Mutational analysis of a minibinder against 2-amino-4-hydroxy-6-hydroxymethyldihydropteridine pyrophosphokinase

The starting design was a helical minibinder of 63 residues that rested its second and third helices against 2-amino-4-hydroxy-6-hydroxymethyldihydropteridine pyrophosphokinase, an enzyme of folate biosynthesis. Every structure and every judgement of binding reported here came from computation rather than experiment.

Target sequence: MLAYIGLGSNLNHPKKQIKNALIALNYTKGIKVGGLSNMYQSKPIDGSKQPDYINAMCQVDTHLTALELLHVCQDIEIKQHRVREKKWSARTIDLDIIIYGVQVIVSTQLIIPHPKMMNRAFVLVPLAELEPNLKVPVLGPIQNLIDNLDTTKLVKL

Starting design: MTPKERKRLKELSEELVEKIDTGEGTNKELIDIMAELQNTFGEKNPEIVGKLYIKFQKKLASQ

Predicted structure:
Amino acid sequence: MLAYIGLGSNLNHPKKQIKNALIALNYTKGIKVGGLSNMYQSKPIDGSKQPDYINAMCQVDTHLTALELLHVCQDIEIKQHRVREKKWSARTIDLDIIIYGVQVIVSTQLIIPHPKMMNRAFVLVPLAELEPNLKVPVLGPIQNLIDNLDTTKLVKL
Amino acid sequence: MTPKERKRLKELSEELVEKIDTGEGTNKELIDIMAELQNTFGEKNPEIVGKLYIKFQKKLASQ
């Protein structure tokens, strides 16, 4: 099963946090990291005073279910936050399942395709880098989704 | 599709659309309705459920 995982970080060497998460994913039994996009820099989506985010997209080949994959992503997030646990620490790494094969999943635990991807250039642009002709389940061709967004403030690193 | 299923699809579709259009639904309520639509009708009625999913995602993505 091919899946696409968005990685994001805005604290304490964000590029290193993303690289560590990729290593952790690939080290997990039943997961092989295949494709990796360039990293991109963007402003926080809520306009808060948080530092800018670094984002990337990876393709994984997995025999895990979507829910099992979610638990792996959550475990990696916890372990990287725990390692950086100081009084100034905030959340340092996000792993989001964007697409899981052709499945459409809706539950309180997991929504795939990711419920906010349509408005997130930092998801769509790196995903299109890996899969320029992707037809997102239900949502349609990825280039149409990108055409609806302002991508000019997203900086390829 | 049975008459009971057709009635349920209509009820869920109308409730989802109304809650999205009025802004009166919580995200949890929208997710619960969309989950039943997808789980019960997504394979048998992919076009109808797909259109509802697009409206649902547009609502969540706008937040």

From binder helix 2, I31 lay against target S107, T108 and I111, while M34, A35 and Q38 gathered around target V106. From helix 3, Y53 sat among a cluster of nonpolar target side chains, flanked by I54 and F56, and Q57, K58, L60 and A61 met the target between P113 and N119. Each candidate was made from the best design so far, the current lead, and compared with it.

1. The first candidate combined D32->K + L60->F. Binder D32 had only grazed target T108, and L60 had rested on target P115. The modelled interface was essentially unchanged, and the starting design remained the current lead. K32 found no steady partner, while F60 met the same proline, so the larger ring appeared to add little.

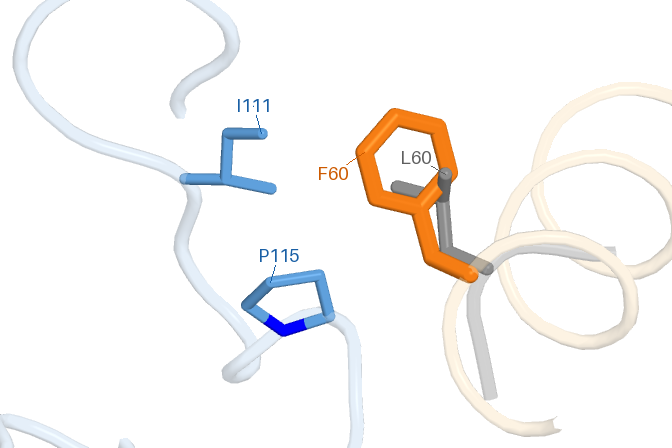
Binder L60->F beside target I111 and P115, with the old side chain in gray, the new one in orange and target residues in blue. Dashes in these pictures mark polar contacts in a single prediction; the text follows the consensus of the predictions, so the two can differ.

2. Y53->F removed the hydroxyl from a binder ring that contacted target V104, V106, P113, V138 and L139 and hydrogen-bonded to the P113 backbone. The modelled interface improved, making this the current lead. F53 kept all five packing partners without the hydrogen bond. Elsewhere, binder Q63 gained a backbone hydrogen bond to target K116, while binder Q57 lost its bond to target H114 and its contact with M118. In such nonpolar surroundings, the hydroxyl may have cost more to strip of water than its bond repaid.

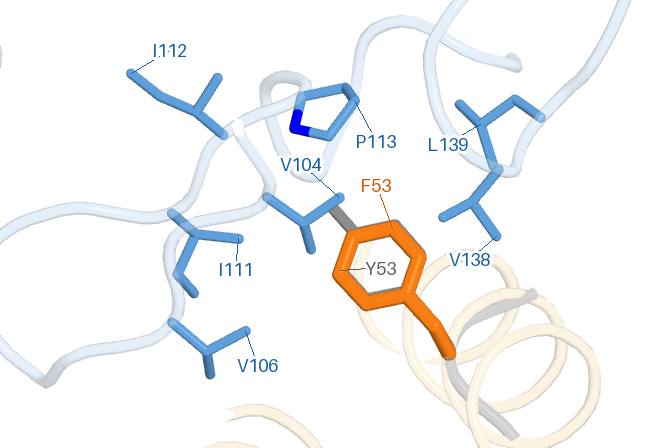
Binder Y53->F among target V104, V106, I111, I112, P113, V138 and L139.

3. In helix 2, L37->I altered a binder residue with no steady contact to the target. Neither a gain nor a loss was predicted, and the mutation was set aside. I37 also stayed clear of the target, which probably explained why moving the side chain's branch point mattered so little.

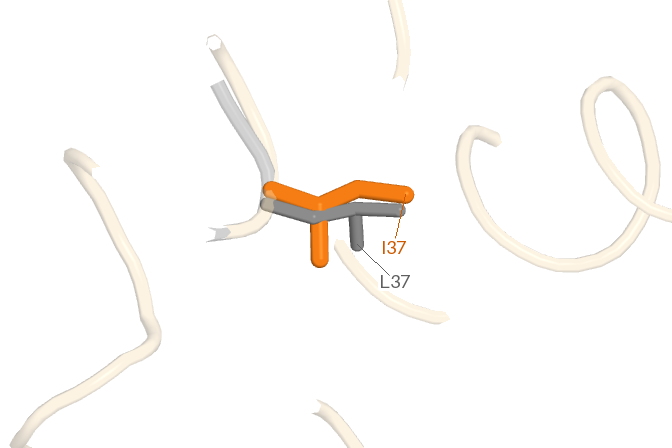
Binder L37->I, with no target residue near enough to be drawn.

4. I48->L made the opposite exchange in helix 3, at another binder position without a lasting target contact. The modelled interface held level, so the current lead stood. L48 acquired no partner, and the two isomers seemed interchangeable here.

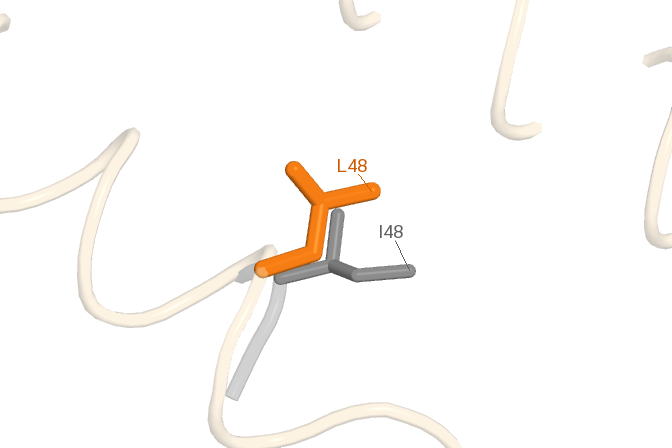
Binder I48->L, with no target residue within drawing distance.

5. F53->Y + A61->E restored the hydroxyl within the target's nonpolar cluster and replaced a binder alanine that touched target N119 and bonded to it through the backbone. A large predicted loss followed, and both were discarded. Y53 kept the packing and bonded to the backbone of target I112 and P113, whereas E61 lay against target K116 and N119 without the hydrogen bond. The earlier comparison at position 53 suggested that tyrosine contributed to the loss. Glutamate may have deepened it, but was never tested alone.

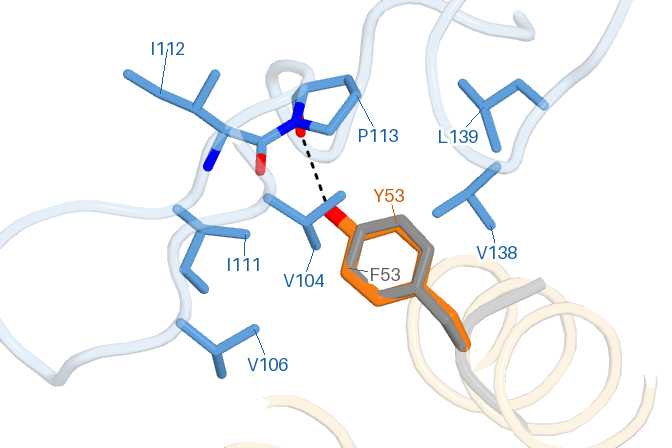
Binder F53->Y among target V104, V106, I111, I112, P113, V138 and L139.

6. L60->W enlarged the binder side chain resting on target P115. The modelled interface deteriorated, and leucine was retained. W60 reached target I111 as well as P115, but binder F56 lost contact with target V106. The indole may have won its extra contact by disturbing a more useful neighbour.

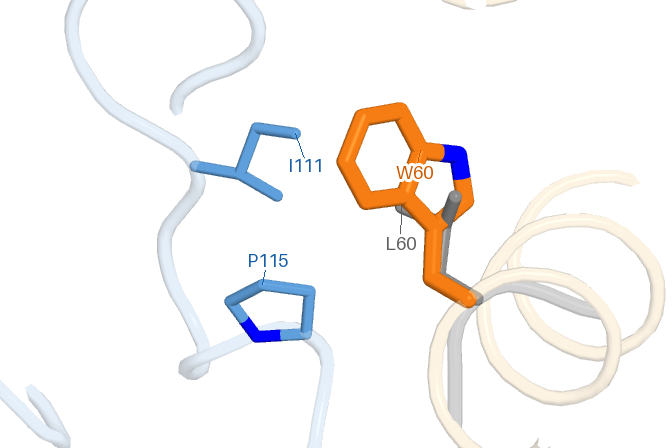
Binder L60->W next to target I111 and P115.

7. I54->N put a polar amide where the binder's isoleucine had lain against target V138. The predicted loss was large, and the candidate was dropped. N54 only brushed target V138 and L139, and binder F53 came away from L139. An amide probably covered this hydrophobic loop poorly, and asparagine's low helix propensity may have added to the cost.

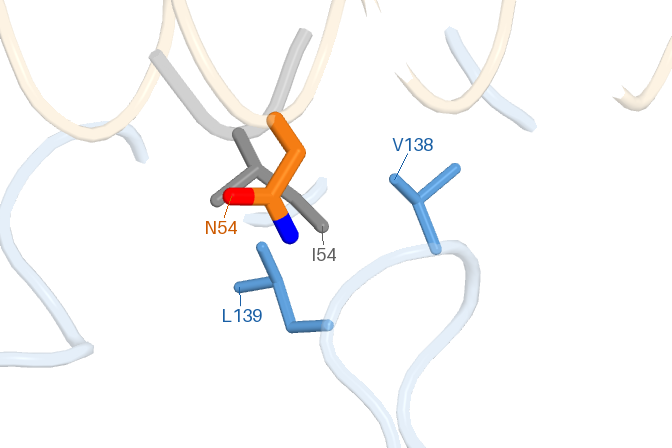
Binder I54->N facing target V138 and L139.

8. Q38->E placed a negative charge on the binder side chain spanning target V104 and V106. This brought a predicted loss, so glutamine stayed. E38 held on to V104 alone. Because the two side chains are nearly the same shape, the likely cause was the cost of holding a carboxylate against nonpolar valines.

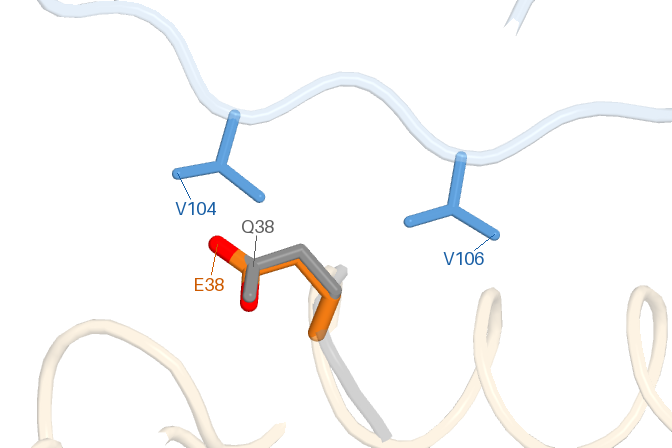
Binder Q38->E beside target V104 and V106.

9. G25->A added a methyl group to a binder loop residue that had no regular contact with the target. The modelled interface stayed much as it was, and the mutation was not kept. A25 likewise made no steady contact, and the loop apparently accommodated it.

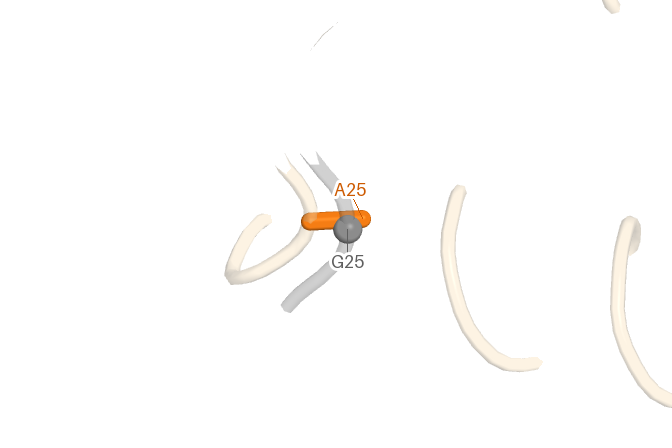
Binder G25->A, with no target residue close enough to appear.

10. D32->A + Q38->F changed two binder residues in helix 2, the first skimming target T108 and the second lying across target V104 and V106. The modelled interface deteriorated sharply, leaving the current lead in place. The candidate could not be positioned on the target with confidence, so there were no reliable contacts to explain the result. A rigid ring may have fitted badly at position 38, although neither mutation could be blamed separately.

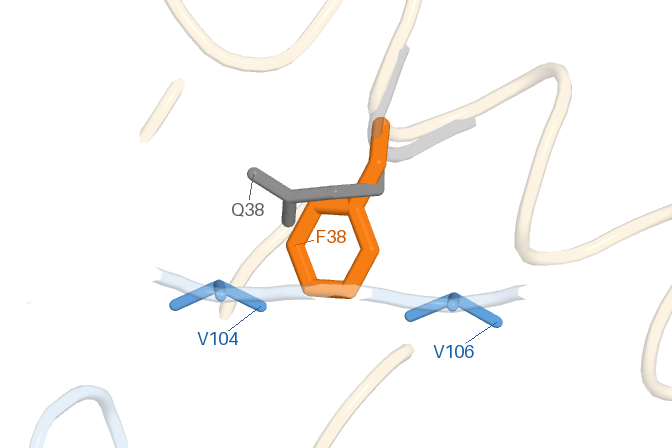
Binder Q38->F with target V104 and V106.

11. K28->T + F56->V replaced a binder lysine that had no steady target partner and a ring that covered target V106 and I111. The pair produced a large predicted loss and was abandoned. T28 scarcely reached target T108, and V56 made no lasting contact. Binder F53 exchanged target L139 for I111, and the bond from binder Q63 to target K116 disappeared. Valine was plausibly too short to fill the ring's place, though a contribution from T28 could not be excluded.

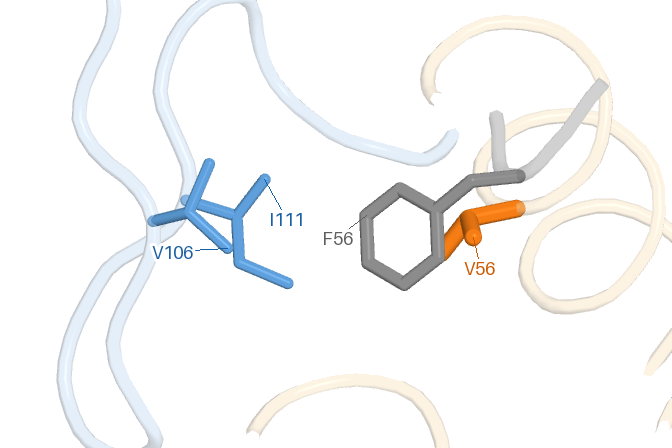
Binder F56->V opposite target V106 and I111.

12. I54->P + A61->G altered the binder residues that met target V138 and N119, respectively. The modelled interface deteriorated severely, and neither mutation was carried forward. P54 touched target V138 and L139, while G61 kept only the backbone bond to N119. Binder Q57 regained target H114 and M118, but binder K58 lost M118 and Q63 lost its bond to target K116. These mixed changes did not explain so large a loss. Both proline and glycine tend to destabilize helices, so either could have undermined helix 3.

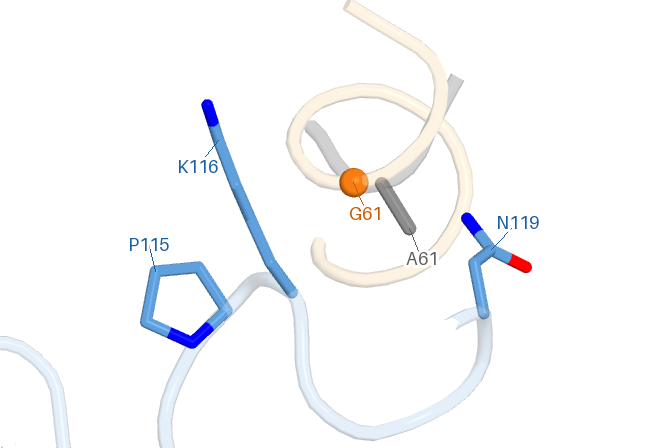
Binder A61->G near target P115, K116 and N119.

13. Q57->I substituted a branched hydrocarbon for the binder amide that bonded to the backbone of target P113 and leaned on P115. The result was a predicted gain, and the candidate became the current lead. I57 gave up the hydrogen bond and contacted target P115, M118 and L139, while binder F53 traded target L139 for I111. As at position 53, a nonpolar side chain seemed to suit these surroundings better than a hydrogen-bonded polar one.

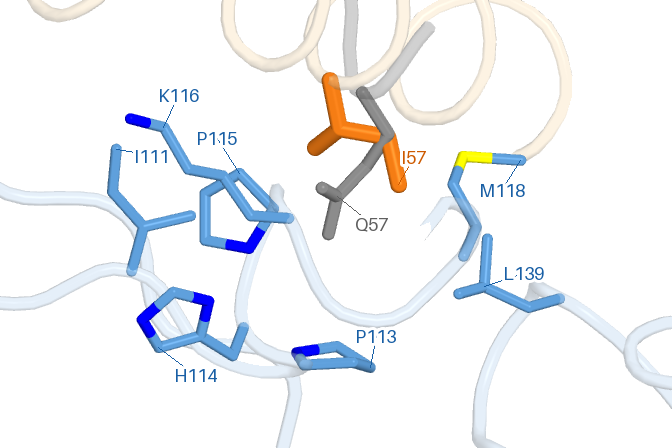
Binder Q57->I among target I111, P113, H114, P115, K116, M118 and L139.

14. F56->D introduced a short acidic side chain in place of the binder ring on target V106 and I111. A large loss was predicted, and phenylalanine was kept. No reliable placement of the binder emerged, so new contacts could not be assigned. Removing the ring and presenting a charge to two hydrophobic residues probably both counted against it, consistent with the loss in the candidate carrying V56.

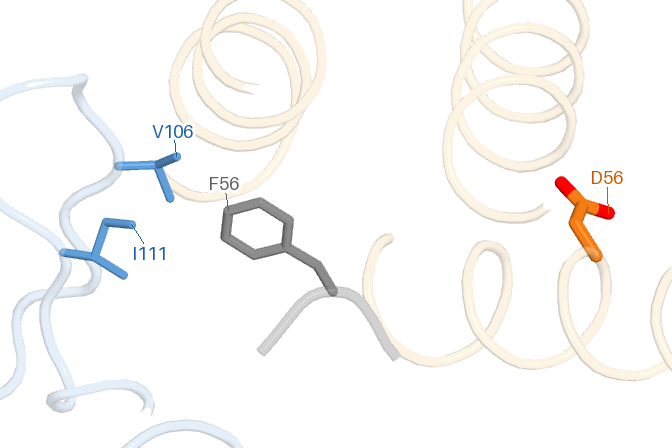
Binder F56->D, laid onto the earlier design's pose, beside target V106 and I111.

15. I48->L + I57->A paired the earlier exchange outside the interface with a shortening of the binder side chain on target P115, M118 and L139. The modelled interface improved, and both mutations passed into the current lead. L48 still had no steady partner and A57 touched only P115, but binder F53 recovered target L139 while keeping I111. Since I48->L alone had been neutral in an earlier background, alanine was the likelier cause. It may have kept the site nonpolar while leaving F53 more room, and it also favours helices.

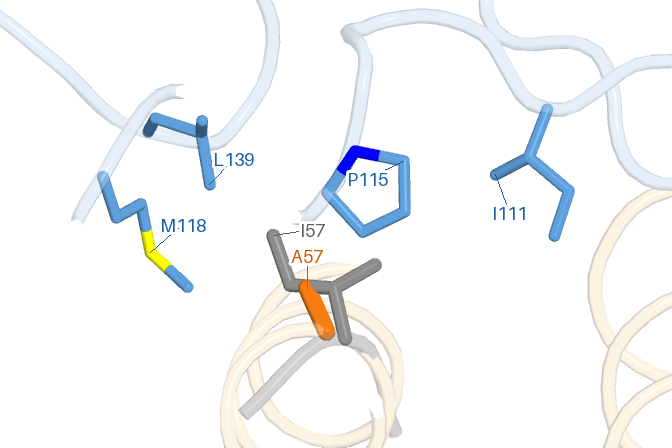
Binder I57->A with target I111, P115, M118 and L139.

16. G50->Y installed an aromatic side chain where the binder's glycine had made only glancing contact with target V138. The modelled interface deteriorated greatly, and the current lead was unchanged. Y50 did lie against V138, so the contacts alone did not account for the loss. The ring may have been too bulky for the space between helix 3 and the target.

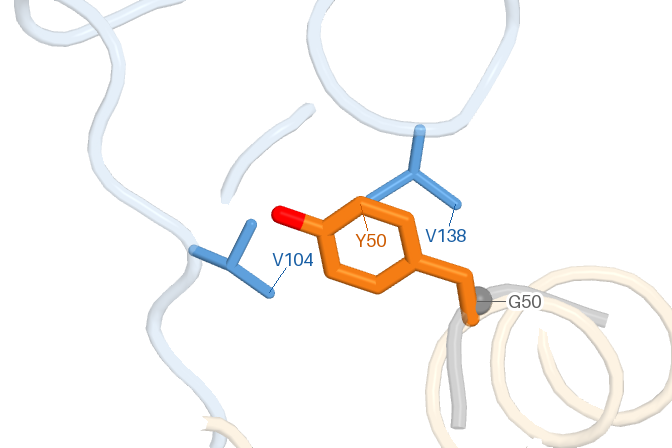
Binder G50->Y near target V104 and V138.

17. G50->A placed a methyl group at the same binder position, on the fringe of target V138. No appreciable change was predicted, and glycine was retained. A50 settled against V138, suggesting that the site had room for a small side chain but gained little from it.

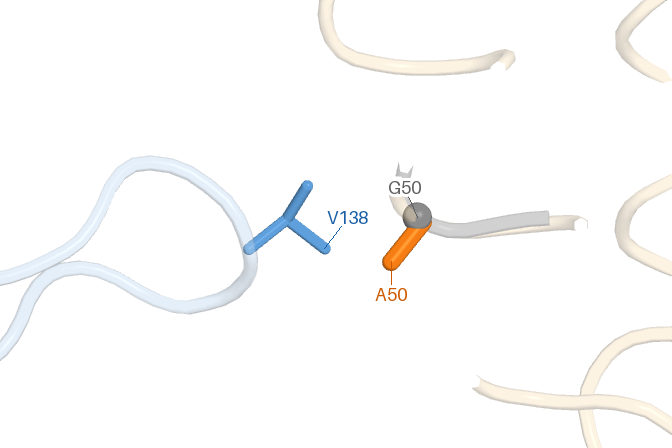
Binder G50->A beside target V138.

The best design overall was candidate 15, which differed from the start by I48->L + Y53->F + Q57->A. Its interface was modelled with confidence and represented a large predicted gain over the starting design.

Final design: MTPKERKRLKELSEELVEKIDTGEGTNKELIDIMAELQNTFGEKNPELVGKLFIKFAKKLASQ

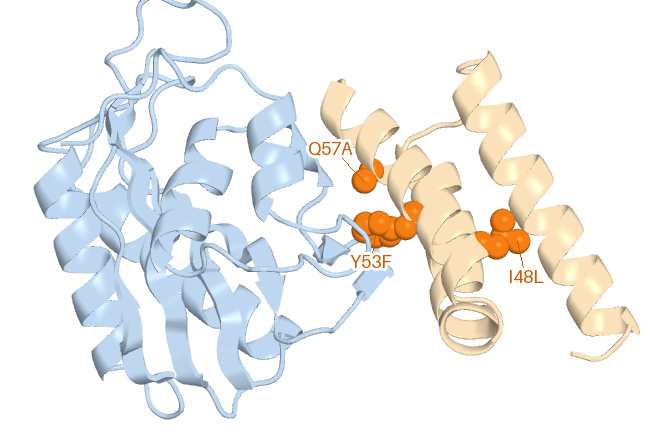
The whole final complex, with the target in pale blue, the binder in pale orange and the side chains that differ from the start as orange spheres.

Taken together, the predictions favoured a binder that covered the target's nonpolar patch with closely fitted, mostly hydrophobic side chains. At the centre, phenylalanine was preferred to tyrosine at binder position 53, where it met target V104, V106, I111, P113, V138 and L139. It was supported by a nonpolar I54 on target V138 and a large aromatic F56 on target V106 and I111. At binder position 57, small and nonpolar appeared best. The neutral Q38 was preferred to glutamate over the target's valines, and glycine or alanine suited position 50. Toward the end of helix 3, binder L60 covered target P115 and A61 kept a backbone hydrogen bond to target N119. Binder I31, M34, A35 and K58 completed the interface, but were never varied.

The predictions disfavoured charged or polar replacements against the hydrophobic patch, as at binder positions 38, 54 and 56, and excess bulk such as tyrosine at 50 or tryptophan at 60. Paired mutations also cautioned, less directly, against shrinking F56, placing a ring at 38 or glutamate at 61, and introducing helix-breaking residues at 54 and 61. Conservative changes away from the target made little difference alone. An added contact or hydrogen bond did not by itself bring a predicted gain, and the fit of the nonpolar residues around F53 appeared to matter more.